Designing a nanobody against a putative Fis-like DNA-binding protein

The nanobody covered a surface of a putative Fis-like DNA-binding protein from Betaproteobacteria, made up mainly of two helical stretches and the loop between them.

Target sequence: MKTIPIAESVRANLQKYLDDLQGIPPTNLHAMLMAAVEKPLLEFVLERTGNNQSLASQWLGIHRNTLRKKMQEQDLLL

Starting nanobody: QVQLQESGGGLVQAGGSLRLSCAASGSITRFFNNGWYRQAPGKQREFVAISQRDGTYYAGSVKGRFTISRDNAKNTVYLQMNSLEPEDTAVYYCNVFEGLDGYWGQGTQVTVSA

Folding the sequences together gives this model.
């Protein structure tokens, strides 16, 4: 499996986004990037832990209540 | 994934109006930005309008004539085009961003006759 360094991927995606804006200043990059990264992170960990939120929270290093809130925000509650 | 479908294009005489619609296949409240671009024959695709969290921006050539808006209940983004000119003739594309991933419709033809 080939991988791309995360920093390279972030820079490439941000550059493409700025190109699409055609000179309009961006205003929300932090929220856009964090959302783009967090959803696949949660999906990966939930898949590997069989949707066990207690175990997933341990893998993620966050409290269960925090994980549940993030899952609601990303529409991942089953 | 996210699918976008534009409608509302067509043929109109100069000075007329059209309203373009862009229906999204998911809740549009999760999209950070939405916008409209256009591409005339032989030209590169150009920005028309974009709605960001801090406001709405328009290309200078359409400012005051075009208005972008959205209806969250219908999951639809709109472009109201008034005082159309032959130079507005192009294929119009809507787009949205989920995170940094951009999604584009297939486009709708707008033709403005003199």
């Amino acid at each position: 499996m080939k991988t791309i360094p995360i920093a390279e991927s972030v820079r490439a995606n941000l550059q493409k986004y700025l190109d699409d804006l055609q000179g309009i200043p961006p205003t929300n990059l932090h929220a856009m990037l964090m959302a783009a990264v967090e959803k696949p992170l949660l999906e990966f960990v939930l898949e590997r832990t069989g949707n066990n939120q207690s175990l997933a929270s341990q893998w993620l290093g966050i409290h269960r209540n925090t994980l549940r809130k993030k899952m609601q925000e990303q529409d991942l509650l089953l | 994934q996210v699918q976008l479908q534009e409608s509302g294009g067509g043929l109109v005489q100069a000075g007329g109006s059209l309203r373009l619609s862009c229906a999204a296949s998911g809740s549009i409240t999760r999209f950070f930005n939405n916008g409209w671009y256009r591409q005339a024959p032989g030209k590169q695709r150009e920005f028309v309008a974009i709605s960001q969290r801090d406001g709405t921006y328009y290309a200078g050539s359409v400012k005051g004539r075009f208005t972008i808006s959205r209806d969250n209940a219908k999951n639809t983004v709109y472009l109201q085009m008034n005082s159309l000119e032959p130079e507005d003739t192009a294929v119009y594309y809507c787009n949205v961003f989920e995170g940094l991933d951009g999604y584009w419709g297939q486009g709708t033809q707008v033709t403005v006759s003199a």

All structures and binding effects here were computed, and only experiments could confirm them. Residues are numbered sequentially along each chain, without an antibody numbering scheme.

At the start, the binder's CDR1 and CDR3 lay against the target helices, while CDR2 and the framework mostly met the loop. Substitutions were always made in the binder, and each mutant was built on and compared with the baseline, the best design so far.

1. I50V/Y57M/G99S/L100T ranked below the starting design. Binder Ile50 and Tyr57 had rested on target Leu21 and Ile24, and Leu100 on Asn13, Leu14, Tyr17, Met32 and Leu33. The mutant could not be placed reliably. Shortening Ile50 and Leu100 may have weakened hydrophobic packing, but no substitution could be singled out.

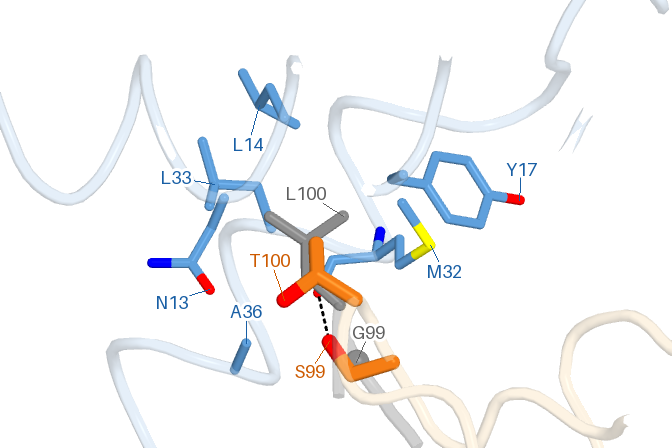
L100T and G99S near target Leu14, Tyr17, Met32 and Ala36, with old side chains gray, new ones orange and target residues blue. Here and below, any dashes link polar atoms that lie close in one sampled model; some don't hold up in repeat predictions, and the text doesn't count them.

2. L100Y alone also came out behind in the prediction. Its position on the target was uncertain, so the new contacts were unknown. The largely nonpolar patch around target Leu14 and Met32 probably suited leucine better than a rigid ring with a polar tip.

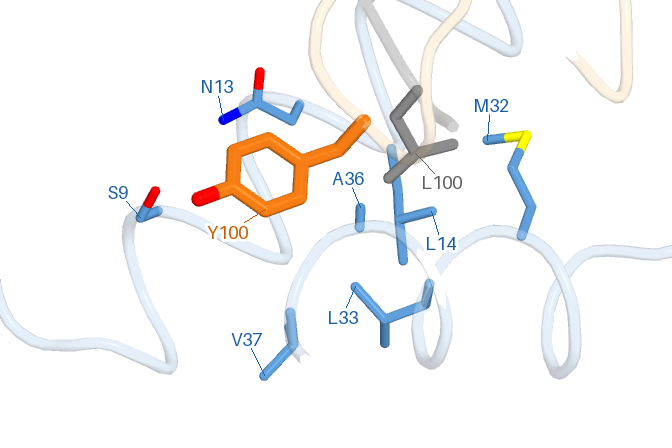
L100Y beside target Leu14, Met32 and Leu33.

3. F32W scored level with the baseline and was not kept. The binder's larger CDR1 ring still lay on target Ala31 and Met32 but left Ala35, while binder Tyr37 gained contact with target Gln22. Extra aromatic surface apparently offered little here.

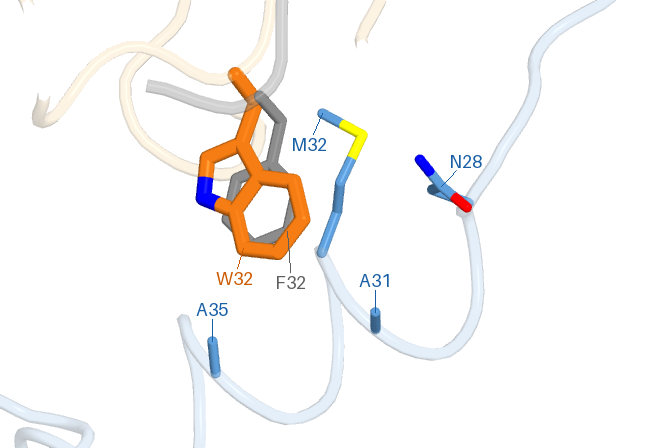
F32W beside target Ala31, Met32 and Ala35.

4. F97Y came out ahead in the prediction and became the baseline. In CDR3, binder Phe97 had lain against target Tyr17, Asp20 and Met32. Tyrosine preserved that packing and added a hydrogen bond to Asp20. The likely benefit was a hydroxyl that gave the neighboring carboxylate a partner without sacrificing the ring.

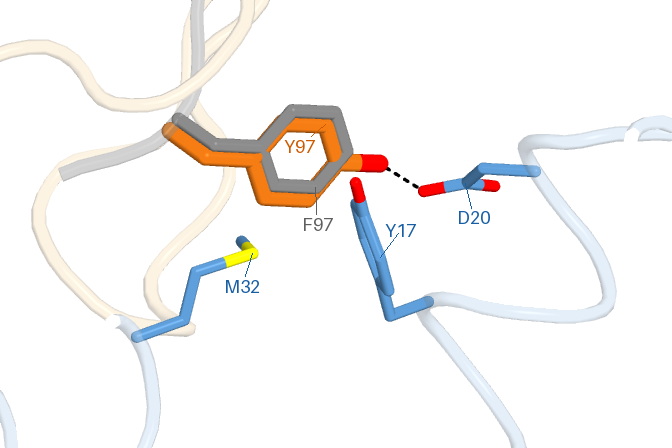
F97Y with target Tyr17, Asp20 and Met32.

5. R30Y/Y57F/Y97H/L100Y ranked far lower. Binder His97 still hydrogen-bonded to target Asp20 but lost Met32, Tyr30 made no lasting contact, and the salt bridge from binder Glu98 to target Lys39 disappeared. Phe57 stayed on target Ile24, and Tyr100 retained the leucine's contacts while hydrogen-bonding to the backbone of target Leu29. An added bond thus did not guarantee a better design.

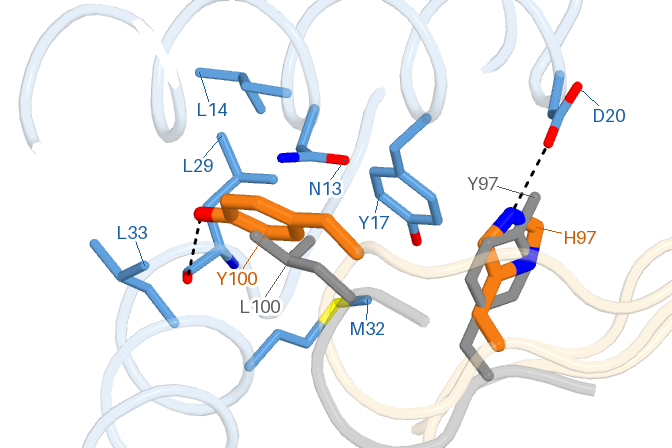
L100Y and Y97H with target Tyr17, Asp20, Leu29 and Met32.

6. R30Y/N33W/Y97L/G99L scored far below the baseline. No dependable complex emerged. Removing binder Arg30 took a positive charge away from target Lys39, but the mutant also gave up the side chains that hydrogen-bonded to target Tyr17 (Asn33) and Asp20 (Tyr97). Added bulk at 33 and 99 may have crowded the helices.

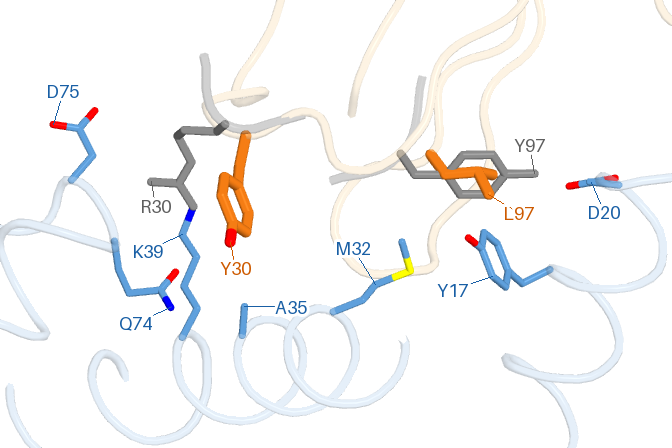
Y97L and R30Y with target Tyr17, Asp20, Lys39 and Gln74.

7. Q52Y/D54R/Y97W/G99I fell far behind in the prediction. Binder Gln52 had hydrogen-bonded to the backbone of target Pro25, and Asp54 had touched Thr27. Every replacement was larger, so crowding was plausible, although the mutant's placement was too uncertain to show it.

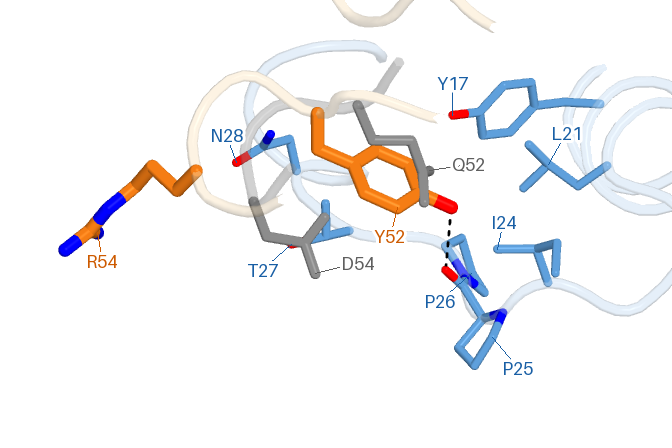
Q52Y and D54R near target Pro25, Thr27 and Asn28.

8. R30K/F32Y/N33S/D54G ranked about even, leaving the baseline unchanged. Binder Tyr32 packed as phenylalanine had, and Ser33 preserved the hydrogen bond to target Tyr17, suggesting that another small polar residue could serve there. Lys30 and Gly54 made no lasting contacts, while binder Arg53 gained a backbone hydrogen bond to target Thr27.

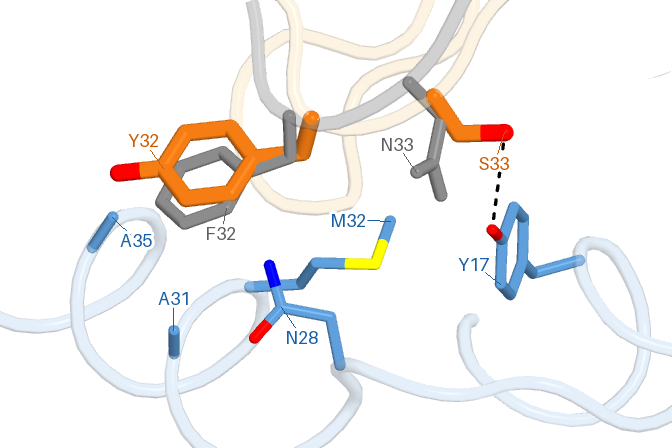
F32Y and N33S with target Tyr17, Ala31, Met32 and Ala35.

9. R30K/Y57R/Y97R/G99S also scored level and was set aside. Binder Arg97 formed a salt bridge with target Asp20 while still lying on Tyr17 and Met32, and Lys30 paired with target Asp75. Arg57 stayed on target Ile24. Ser99 settled against Ala35 and Ala36, where glycine had only grazed the helix. Losses elsewhere, including binder Ile50's contacts with target Leu21 and Ile24, may have offset these gains.

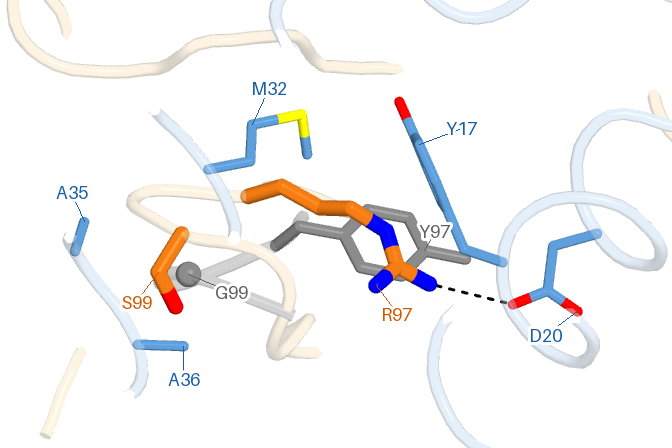
Y97R and G99S with target Asp20, Ala35 and Ala36.

10. F32Y/R53T/D54I/L100Y came out far behind in the prediction. It had no trustworthy placement. Binder Arg53 and Asp54 had touched target Asn28 and Thr27, so their replacement could have contributed, but L100Y was the main suspect, having ranked lower on its own.

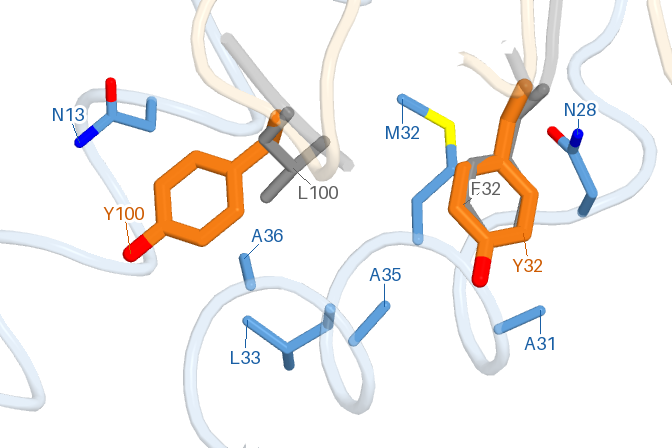
L100Y and F32Y near target Ala31, Met32 and Leu33.

11. F32Y/N34S/R53P/Y97F ranked far below the baseline. Its binding geometry was unresolved. Returning to Phe97 removed the hydroxyl that had bonded to target Asp20, and proline at 53 may have distorted CDR2. Binder Asn34 had made no lasting target contact.

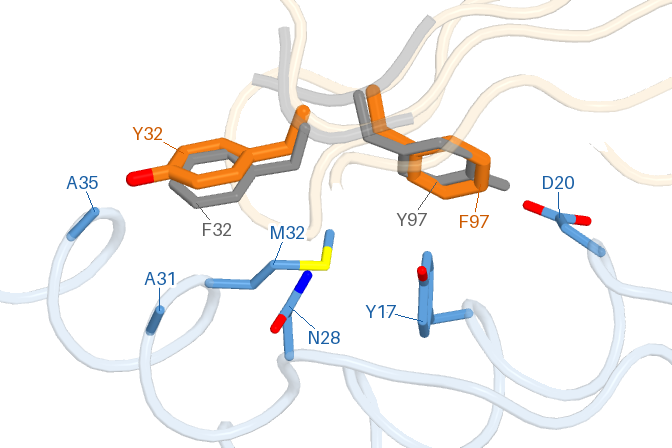
F32Y and Y97F near target Tyr17, Asp20 and Met32.

12. F32L/N33T/I50F/Y97R scored far lower. No reliable arrangement was found. Arg97 had been tolerated in mutant 9, which cast more suspicion on losing the ring at 32, branching at 33, or placing a bulky Phe50 against target Leu21 and Ile24.

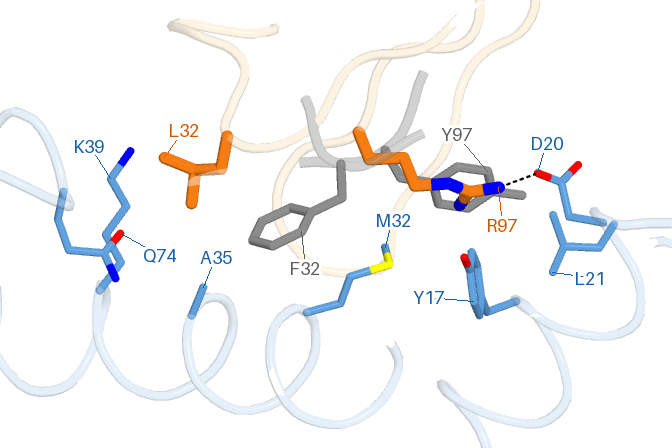
Y97R and F32L near target Asp20, Met32 and Ala35.

13. I50S/Y57F/Y97L/L100H dropped far behind in the prediction. The mutant could not be positioned with confidence. It put polar side chains at binder positions 50 and 100, which had faced largely hydrophobic surfaces, and Leu97 could not hydrogen-bond to target Asp20. Any of these might have been costly.

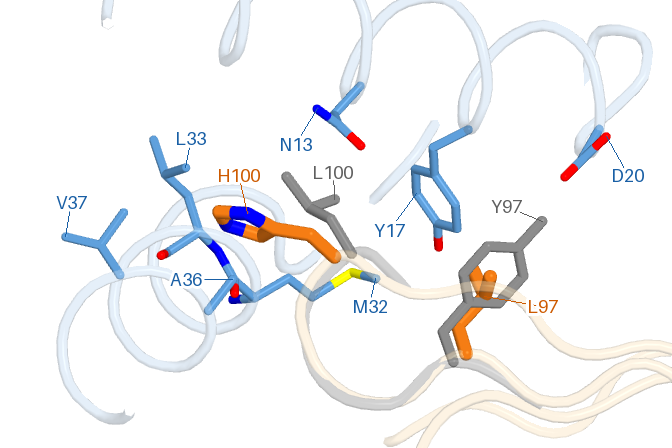
L100H and Y97L, laid onto the earlier design's pose, near target Tyr17, Asp20, Met32 and Leu33.

14. R30K/F32Y/D54G/G99A ranked alongside the baseline and was not adopted. The methyl group of binder Ala99 met target Ala35 and Ala36, Lys30 paired with Asp75, and Tyr32 kept the old ring's contacts. Against this, Gly54 left target Thr27, binder Ile50 left Ile24, and the bridge from binder Glu98 to target Lys39 was lost.

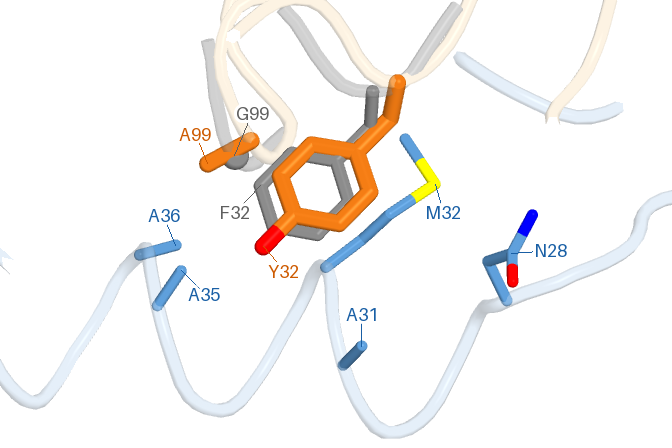
F32Y and G99A with target Ala31, Met32, Ala35 and Ala36.

15. F32Y/N33D/N34D/G99A scored above the baseline and replaced it. Binder Asp33 kept the hydrogen bond to target Tyr17 and also packed against it, Ala99 met Ala35 and Ala36, and Arg53 gained a hydrogen bond to Asn28. Tyr32 touched only Met32, Asp34 made no lasting contact, and Glu98 lost its salt bridge. Since F32Y and G99A had appeared in the level mutant 14, the aspartates may have mattered, perhaps because a carboxylate accepts a tyrosine hydroxyl well. Neither was tested alone.

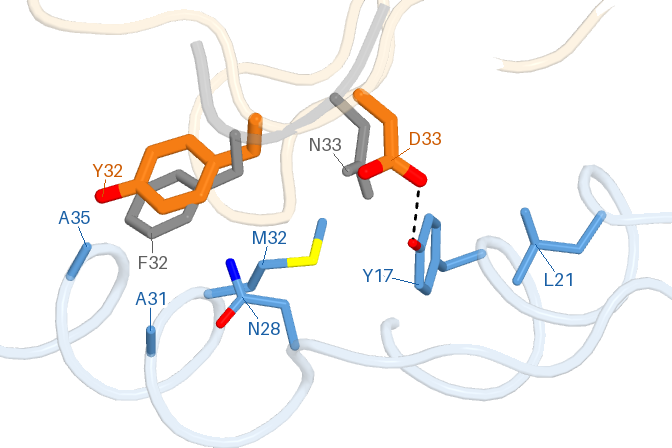
F32Y and N33D with target Tyr17 and Met32.

16. D54K left the ranking essentially unchanged and was not retained. Lysine touched target Thr27 as aspartate had, while binder Tyr32 regained target Ala31 and Arg53 lost its hydrogen bond to Asn28. Charge seemed to matter little beside this neutral threonine.

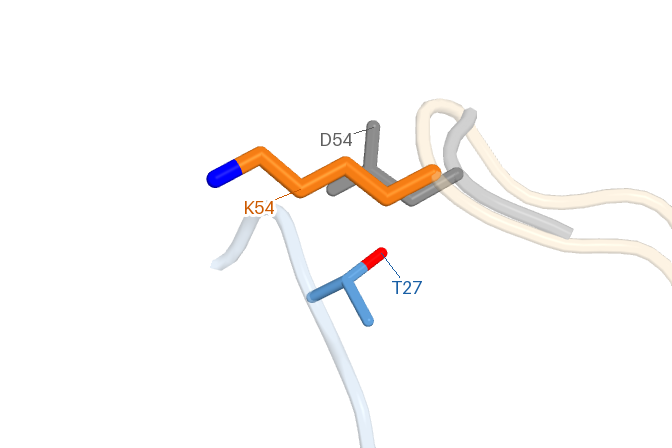
D54K beside target Thr27.

17. R53E/D54K/T56I/E98I came out ahead in the prediction and became the baseline. Binder Glu53 stayed against target Asn28 but lacked arginine's hydrogen bonds to Thr27 and Asn28. Lys54 only brushed Thr27, and positions 56 and 98 had no lasting target contact before or after. Binder Tyr32 picked up target Ala31, and Leu100 gained Asn13 but lost Leu33. These contacts did not explain the improvement.

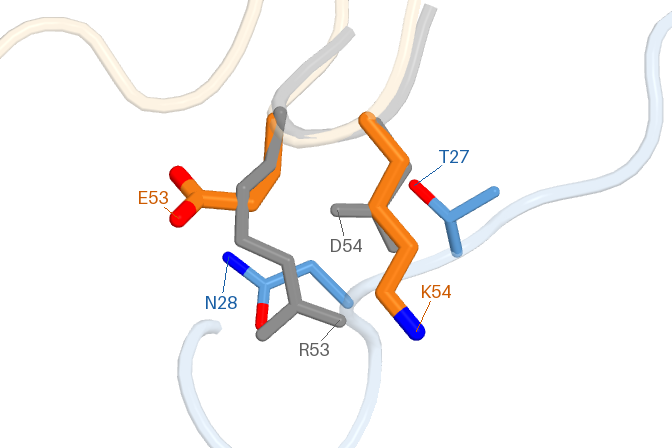
R53E and D54K beside target Thr27 and Asn28.

Mutant 17 was the best design overall, combining the substitutions of mutants 4, 15 and 17. It ranked far above the start, with a predicted interface of moderate confidence.

Final nanobody: QVQLQESGGGLVQAGGSLRLSCAASGSITRFYDDGWYRQAPGKQREFVAISQEKGIYYAGSVKGRFTISRDNAKNTVYLQMNSLEPEDTAVYYCNVYIALDGYWGQGTQVTVSA

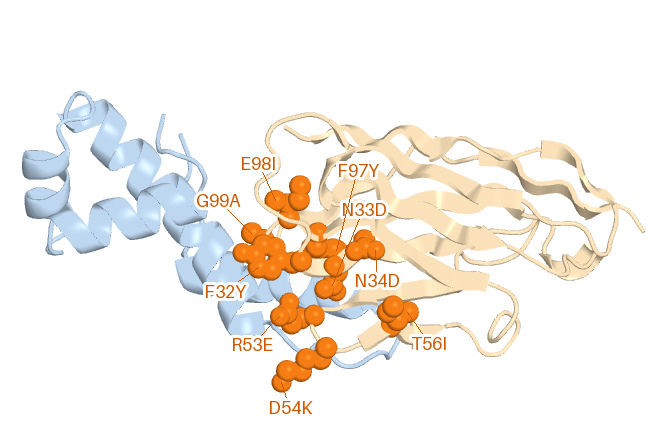
The final complex, with the target pale blue, the binder pale orange and side chains that differ from the start as orange spheres.

Against the target helices, the predictions favored leucine at binder position 100, on Leu14, Tyr17 and Met32, and tyrosine at 97, combining packing with a hydrogen bond to Asp20. F97Y was the only gain traced to a single substitution. More tentatively, they favored an aromatic ring at 32 over target Met32, a small hydrogen-bonding residue such as aspartate at 33 for Tyr17, and a small residue such as alanine at 99 against Ala35 and Ala36.

Along the target loop and the adjoining helix end, the final design retained binder Ile50 on Leu21, Tyr57 on Ile24 and Gln52 bonded to the Pro25 backbone. Framework Tyr37, Arg45 and Phe47 held target Asp20 and Gln22 and were never varied. Binder position 54 accepted either charge.

The predictions argued against tyrosine at 100. With less certainty, because the substitutions came in groups, they also disfavored polar residues there, bulky residues at 33 or 99, replacing Ile50, and side chains at 97 that could not both cover Met32 and bond to Asp20.